User: The target is a CarD family transcriptional regulator from Eubacteriales, possibly a single domain of it.

Target sequence: MYTVGEKVAHPMHGAGVIEQILPREEGGKERLFYLLRLCVGSMTLLLPCDSCGAVGLRPTVSREEAQNLLDSLEEIPVCQEGNWNQRYKDNMQRIRSGDLEQVAVVIRSLRRRDGQKNLSTGERKMLSSAKKILVSELSLVLEQDYGQIEHIVEKTLV

Starting nanobody, numbered sequentially: QVQLVESGGGLVQAGGSLRLSCAASRRTSDIYAMAWFRQAPGKEREFVAKIRWLIGETTYGDSVKGRFTISRDKGKNTVYLQMDSLKPEDTAVYYCAAQKDYSTSLDEDEFDYWGQGTQVTVSS

The predicted pose of the binder on its target:
Amino acid sequence: MYTVGEKVAHPMHGAGVIEQILPREEGGKERLFYLLRLCVGSMTLLLPCDSCGAVGLRPTVSREEAQNLLDSLEEIPVCQEGNWNQRYKDNMQRIRSGDLEQVAVVIRSLRRRDGQKNLSTGERKMLSSAKKILVSELSLVLEQDYGQIEHIVEKTLV
Amino acid sequence: QVQLVESGGGLVQAGGSLRLSCAASRRTSDIYAMAWFRQAPGKEREFVAKIRWLIGETTYGDSVKGRFTISRDKGKNTVYLQMDSLKPEDTAVYYCAAQKDYSTSLDEDEFDYWGQGTQVTVSS
């Protein structure tokens, strides 16, 4: 169970902070919700505390882990094996894994492919989502400006 | 291809400490994680500890948690296992292993490269 002020990562919306824990009545039963403030878009989410595991909510990486990843972006491999369908499924699995290193693989692989051929609409949306996930978590954990982290990622993961 | 060479094994008394090292090839940089396994005589190979190469996240087997510490030095392409509060049941051949690709499994089948092993003997 997370506490107020804890930094967490949503697998689809990126990193944020547990702002409040609120009781809400649903169908005659009281249920606890996290009020999660996302880094991107200044949005908030209400998530049932009892369903966070099924959603895939997780603690952020540590500050040391985030810094190690940021310092090592140049070492992220490119994975382009298989046909388009295989690559798309593999990349989606990497994003859904909740592993920032795997998310970085997706970013670099799609950016490399884009330099060779135009990305499909689906691949462009996937690239945008992967960048949001990686940049928001690094920015939140390292307490650095989103735009600065985004720039480093854009410059390095090519 | 990654080549792994372990060192630092030996004989130590119970309660003592030992530090294992495993050097990896500097020219191979496609490693996702490094790990230590061990195998006592007549037993199956057992997961000991794992470290993510780029981010440094660690995972430990239950029997060694709190006593062993895995670490790495990326500049030397080396992973270490600091073994404290050693017990006779820690006696085994310790193997260095590396994962090439992402995996959440700790099964030995998920590790692509293996060292030759180094003997650790803990006397009572």

All structures and binding changes here come from computation, not from the lab.

How is Y32H+L54H predicted to alter the nanobody's interaction with the target?

Model: The predicted interaction is diminished, and the starting design remains the template. In it, the binder's Tyr32 in CDR1 hydrogen-bonds to target Asp99 and rests against Glu101, while Leu54 in CDR2 touches target Ser72, Glu75 and Glu101. The variant has no reliable pose. Histidine may be too polar to replace leucine or too short to replace tyrosine.

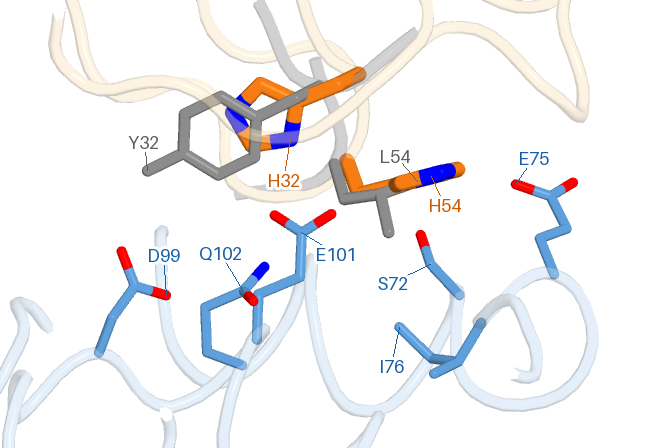
Y32H+L54H near target Ser72, Glu75, Asp99 and Glu101, with old side chains gray, new ones orange and target residues blue. In every panel, a dashed line is a polar contact in that particular model; a bond that most other predictions lack is treated as absent in the text.

User: Is I55P+E57D predicted to make a better binder?

Model: No, a far worse one, with no dependable pose. In the template's CDR2, Ile55 lies against target Glu65 and Leu69, and its backbone hydrogen-bonds to Asn68. Proline lacks a backbone NH and may distort this loop. The binder's Glu57 sits against the like-charged target Glu65, a mismatch that aspartate would preserve.

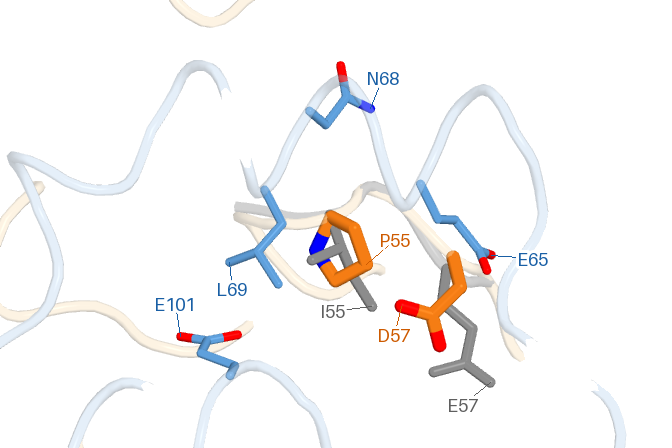
I55P+E57D laid onto the template's pose, near target Glu65, Asn68 and Leu69.

User: Is I55L+Y102L expected to enhance or reduce affinity?

Model: It is expected to do neither, so the template stays. The binder's Leu55 reproduces the isoleucine's contacts. In CDR3, Tyr102 lies across target Ser97, Asp99 and Gln102, whereas Leu102 reaches only Gln102. That loss appears tolerable, at least in this pairing.

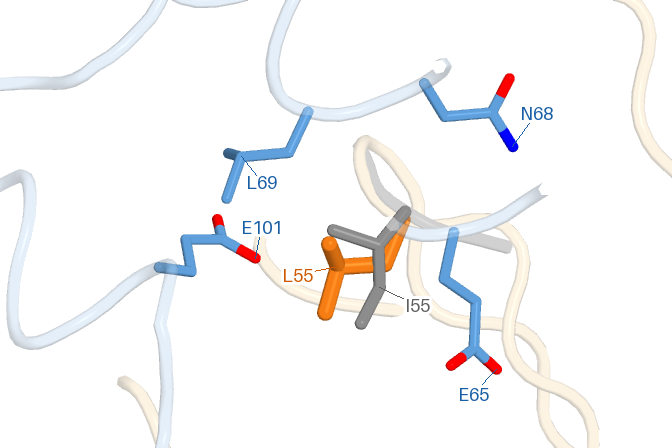
I55L beside target Glu65, Asn68 and Leu69.

User: Does Y32W+L54T make the modelled association less stable?

Model: Yes, much less stable, and no convincing pose emerges. Tryptophan removes the binder's Tyr32 hydroxyl, while threonine offers less nonpolar surface than Leu54 to target Glu75 and Glu101. Either could be responsible.

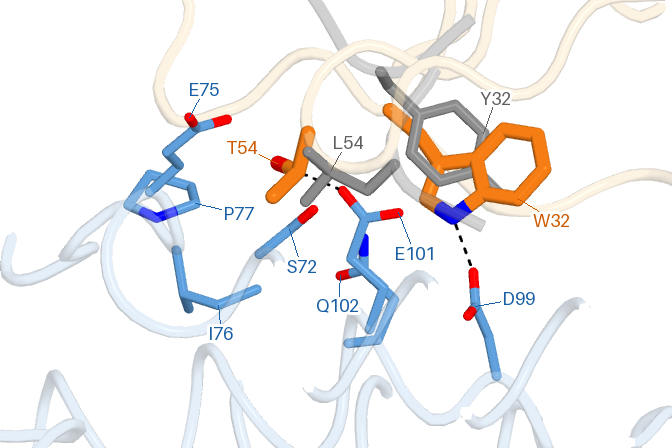
Y32W+L54T near target Ser72, Glu75, Asp99 and Glu101.

User: What does Y32W+E57Q do to the predicted interaction?

Model: It is enhanced, and this variant becomes the template. The binder's Trp32 rests on target Asp99 and Glu101 without the old hydrogen bond, and Leu54 loses touch with target Ser72. Gln57 still meets target Glu65 but carries no negative charge. Relief of that repulsion is a plausible cause, though neither mutation is isolated. Since tryptophan is tolerated here, L54T looks the likelier problem in the previous variant.

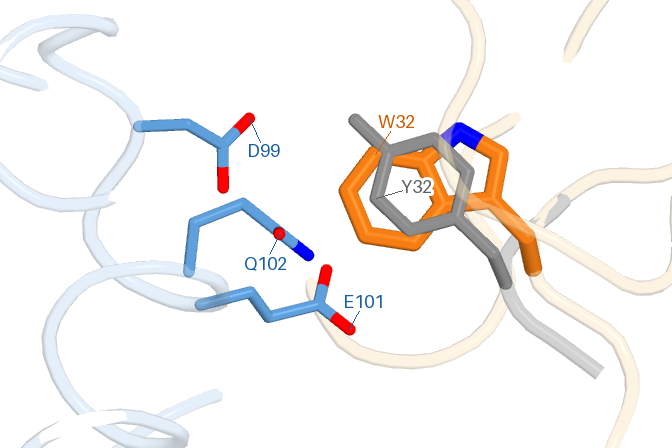
Y32W beside target Asp99, Glu101 and Gln102.

User: Would Q57R make a better binder?

Model: Yes, it is predicted to, and it is carried forward. The binder's Arg57 keeps the glutamine's contact with target Glu65 and adds a salt bridge to it. As the only mutation, it suggests that this acidic spot prefers an opposite charge to a neutral neighbour.

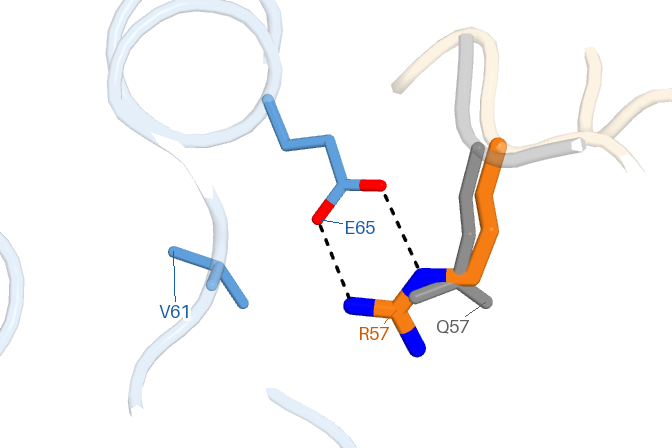
Q57R near target Val61 and Glu65.

User: Should R52K+Y102F raise or lower affinity?

Model: It is expected to lower it, so the template stands. Like Arg52 in CDR2, the binder's Lys52 forms salt bridges with target Asp99 and Glu101. Phe102 keeps the tyrosine's contacts with target Asp99 and Gln102 and also reaches Ser97. Elsewhere, Trp32 gains target Pro77 and Val105, and Ile55 gains Glu101. These contacts do not explain the decline.

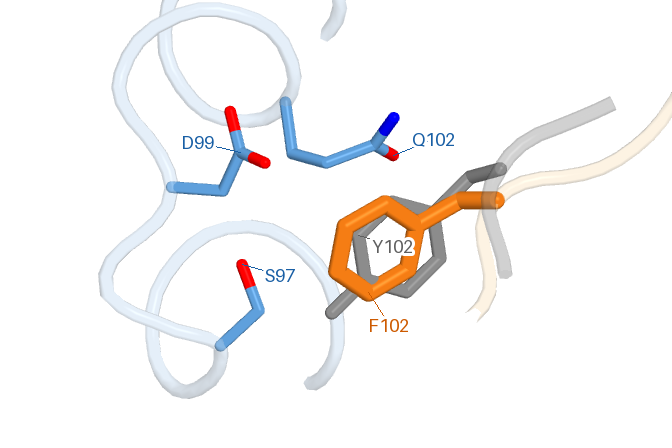
Y102F beside target Ser97, Asp99 and Gln102.

User: Is R52T+L54N predicted to destabilize the association?

Model: Yes, greatly, leaving no trustworthy pose. Threonine is short and uncharged, so it cannot replace the salt bridges from the binder's Arg52 to target Asp99 and Glu101. Asparagine puts a polar group where Leu54 meets target Glu75 and Glu101. Both losses may contribute.

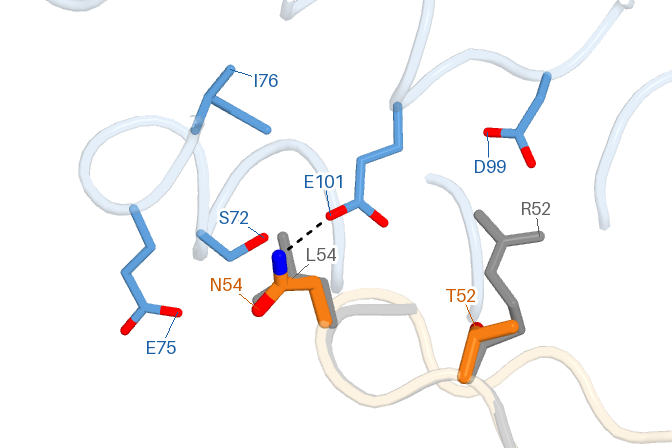
R52T+L54N near target Glu75, Asp99 and Glu101.

User: How does Y102I change the modelled interaction?

Model: It is diminished, and tyrosine stays. The binder's Ile102 holds on to target Gln102 but loses Asp99, although Ile55 picks up Glu101. A flat ring may cover this patch better. Leucine lost the same contact without an evident net cost alongside I55L, however, so isoleucine's branching near the backbone may also matter.

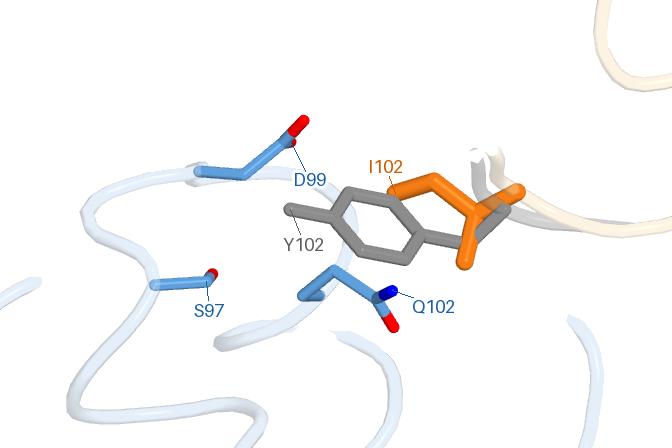
Y102I near target Ser97, Asp99 and Gln102.

User: Does L54E improve the binder?

Model: No, it is predicted to be far worse and cannot be placed with confidence. The binder's Leu54 sits against target Glu75 and Glu101, so glutamate would trade a nonpolar contact for a negative charge between acids. Repulsion probably compounds the loss of packing.

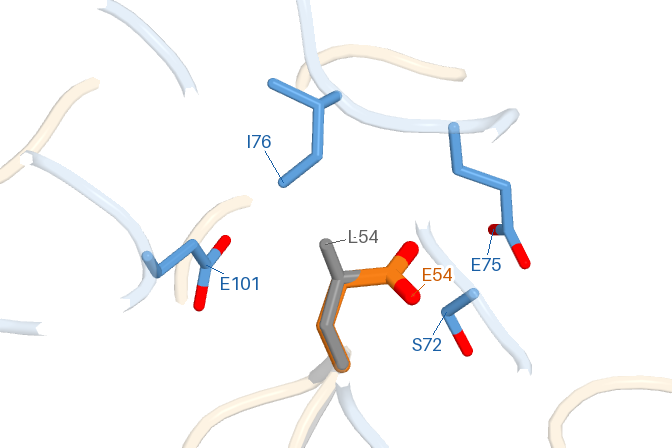
L54E laid onto the template's pose, near target Glu75 and Glu101.

User: Is D30S+R57E expected to be affinity-enhancing or affinity-reducing?

Model: It is expected to be reducing, and the template is unchanged. Neither Asp30 nor Ser30 in the binder's CDR1 contacts the target consistently. Glu57 still touches target Glu65, but the arginine's salt bridge gives way to like charges side by side. That reversal is the likelier cause and agrees with the gain from Q57R.

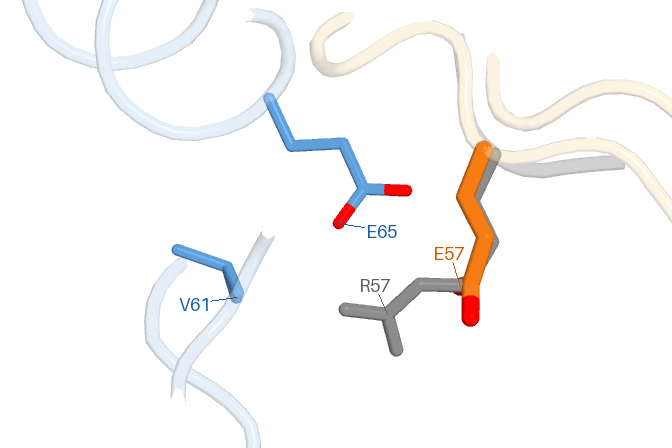
R57E near target Val61 and Glu65.

User: Does G56R make the association less stable?

Model: Yes, it is predicted to be less stable, so glycine stays. The binder's Gly56 in CDR2 only grazes target Asn68, whereas Arg56 forms a salt bridge with Glu64. The contacts alone do not account for this outcome. Perhaps the loop needs a backbone shape that glycine adopts more easily.

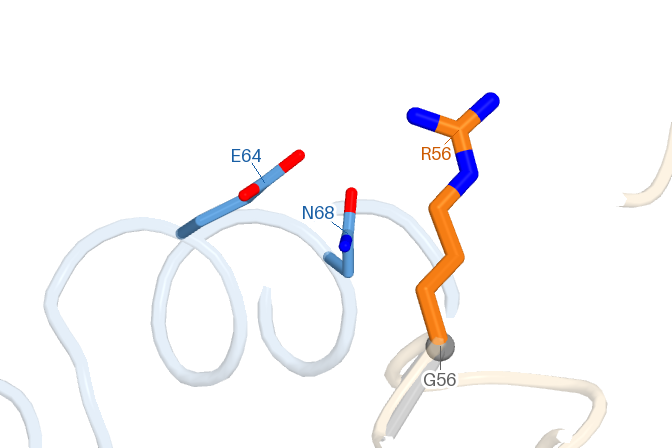
G56R near target Glu64 and Asn68.

User: How is W32N+I55V predicted to affect the interaction?

Model: It weakens the predicted interaction, and the template holds. The binder's Trp32 rests on target Asp99 and Glu101, but the small Asn32 merely brushes Glu101 and Gln102. Val55 retains the isoleucine's contacts with target Glu65, Asn68 and Leu69. Losing the ring seems the likelier cause, though valine's smaller size could contribute.

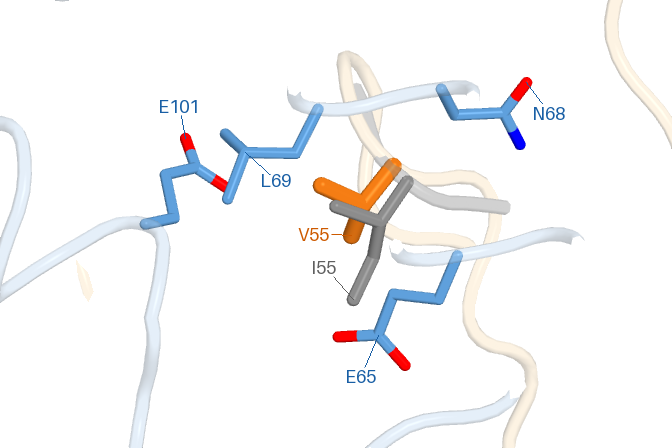
I55V beside target Glu65, Asn68 and Leu69.

User: Does I55W+Y102F give a better binder?

Model: No, a far worse one is predicted. The binder's Trp55 keeps target Leu69 and reaches Val61 and Asp99, but loses Glu65 and the backbone hydrogen bond to Asn68. Phe102 now only skims target Asp99 and Gln102. The bulky indole may push the loop out of place, although the pairing leaves this uncertain.

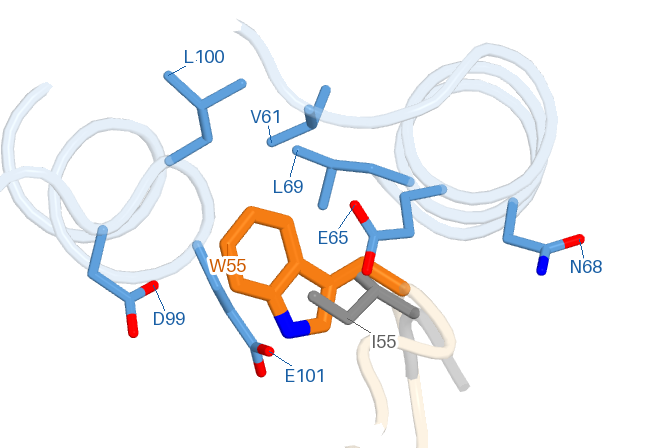
I55W among target Val61, Glu65, Asn68, Leu69 and Asp99.

User: Which way is W32F+L54I expected to move affinity?

Model: It is expected to enhance it, making this the new template. The binder's Phe32 stays against target Glu101 and gives up Asp99. Ile54 keeps target Glu75 and Glu101 and also reaches Leu69. That added hydrophobic contact could explain the gain, but the smaller ring may help too, and neither mutation can be credited alone.

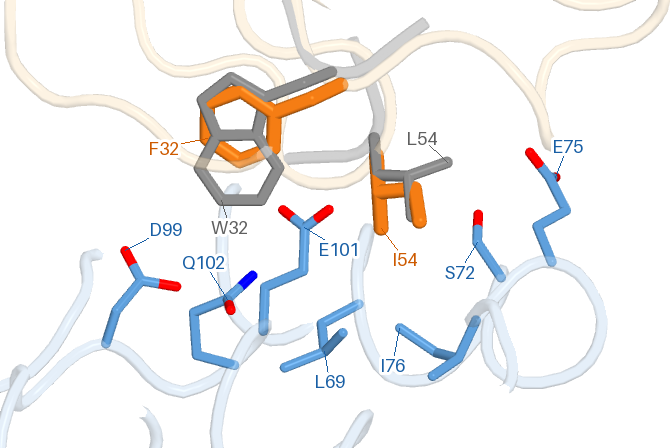
W32F+L54I near target Leu69, Glu75, Asp99 and Glu101.

User: Does R52K by itself destabilize the modelled complex?

Model: Yes, severely, so arginine stays. The binder's Lys52 keeps the salt bridge to target Asp99 but loses Glu101, and Ile55 slips off target Leu69. Lysine reached both acids in the earlier R52K+Y102F variant, which also fell behind. Charge alone therefore seems insufficient, and arginine's broad guanidinium group may hold the pair in a better geometry.

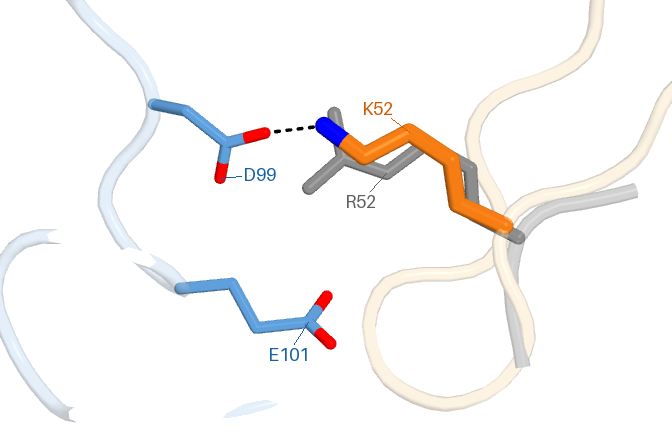
R52K beside target Asp99 and Glu101.

User: How does I55F+Y102N alter the predicted interaction?

Model: It is greatly diminished, and the template stays. The binder's Phe55 retains the isoleucine's contacts and adds target Val61 and Leu100, while Ile54 gains Ser72. Asn102 touches target Gln102 but loses Asp99. A ring may crowd position 55, or the small polar asparagine may cover too little surface. Either way, extra contacts do not ensure a better prediction.

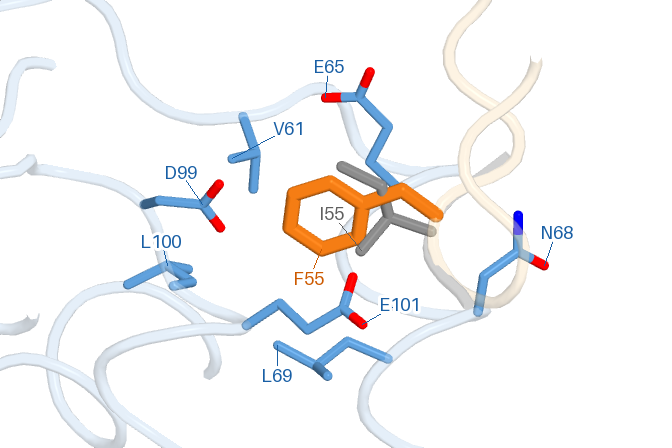
I55F among target Val61, Glu65, Asn68, Leu69 and Leu100.

User: Is R52Y+I54Y predicted to make a better binder?

Model: No, a far worse one, without a credible pose. The binder's Tyr52 lacks the charge to form arginine's salt bridges with target Asp99 and Glu101. Tyr54 may also be too large for the space Ile54 fills among target Leu69, Glu75 and Glu101.

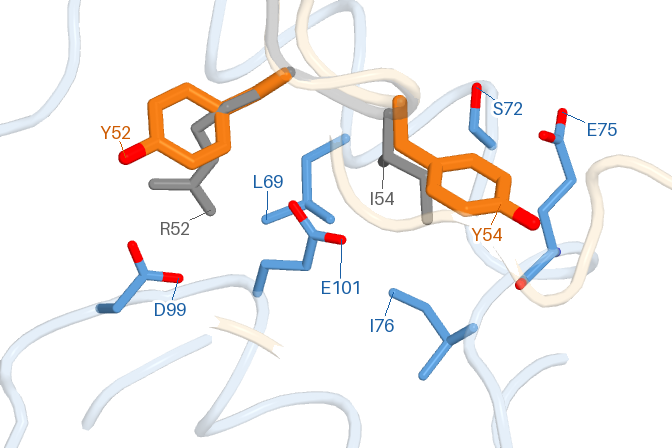
R52Y+I54Y laid onto the template's pose, near target Leu69, Glu75, Asp99 and Glu101.

User: Which design is best overall, and what does this target want from a binder?

Model: The best carries Y32F+L54I+E57R relative to the start. It is predicted to bind far better, with a confidently modelled interface.

Final sequence: QVQLVESGGGLVQAGGSLRLSCAASRRTSDIFAMAWFRQAPGKEREFVAKIRWIIGRTTYGDSVKGRFTISRDKGKNTVYLQMDSLKPEDTAVYYCAAQKDYSTSLDEDEFDYWGQGTQVTVSS

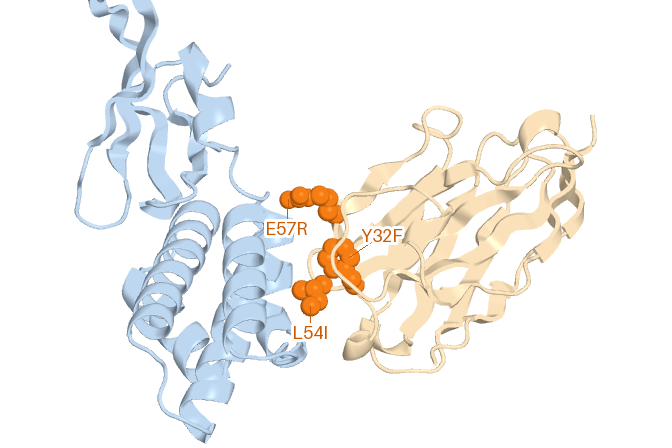
The whole final complex, with the target pale blue, the binder pale orange and the side chains that differ from the start as orange spheres.

The site is acidic and largely helical, and the predictions favor a CDR2 that combines well-placed positive charges with compact hydrophobic side chains. The binder's Arg52 bridges target Asp99 and Glu101, and even lysine is a poor substitute. Arg57 pairs with target Glu65. Between them, Ile54 and Ile55 meet target Leu69 and neighbouring glutamates, with the backbone of Ile55 bonded to Asn68. Leucine appears workable at either position.

Around this core, the predictions favor an aromatic ring at binder position 32 against target Glu101, and tyrosine at 102 over target Asp99 and Gln102. The framework's Lys74 hydrogen-bonds to target Ser72 and forms a salt bridge with Glu75, though its importance is untested.

The predictions argue against acidic residues at binder positions 54 and 57, and against replacing Arg52. Variants with polar residues at 54, rings at 54 or 55, or proline at 55 also fare poorly, although each of those apart from L54E includes another mutation. Positive charge is not favored everywhere: Gly56 does better than an arginine that makes a new salt bridge.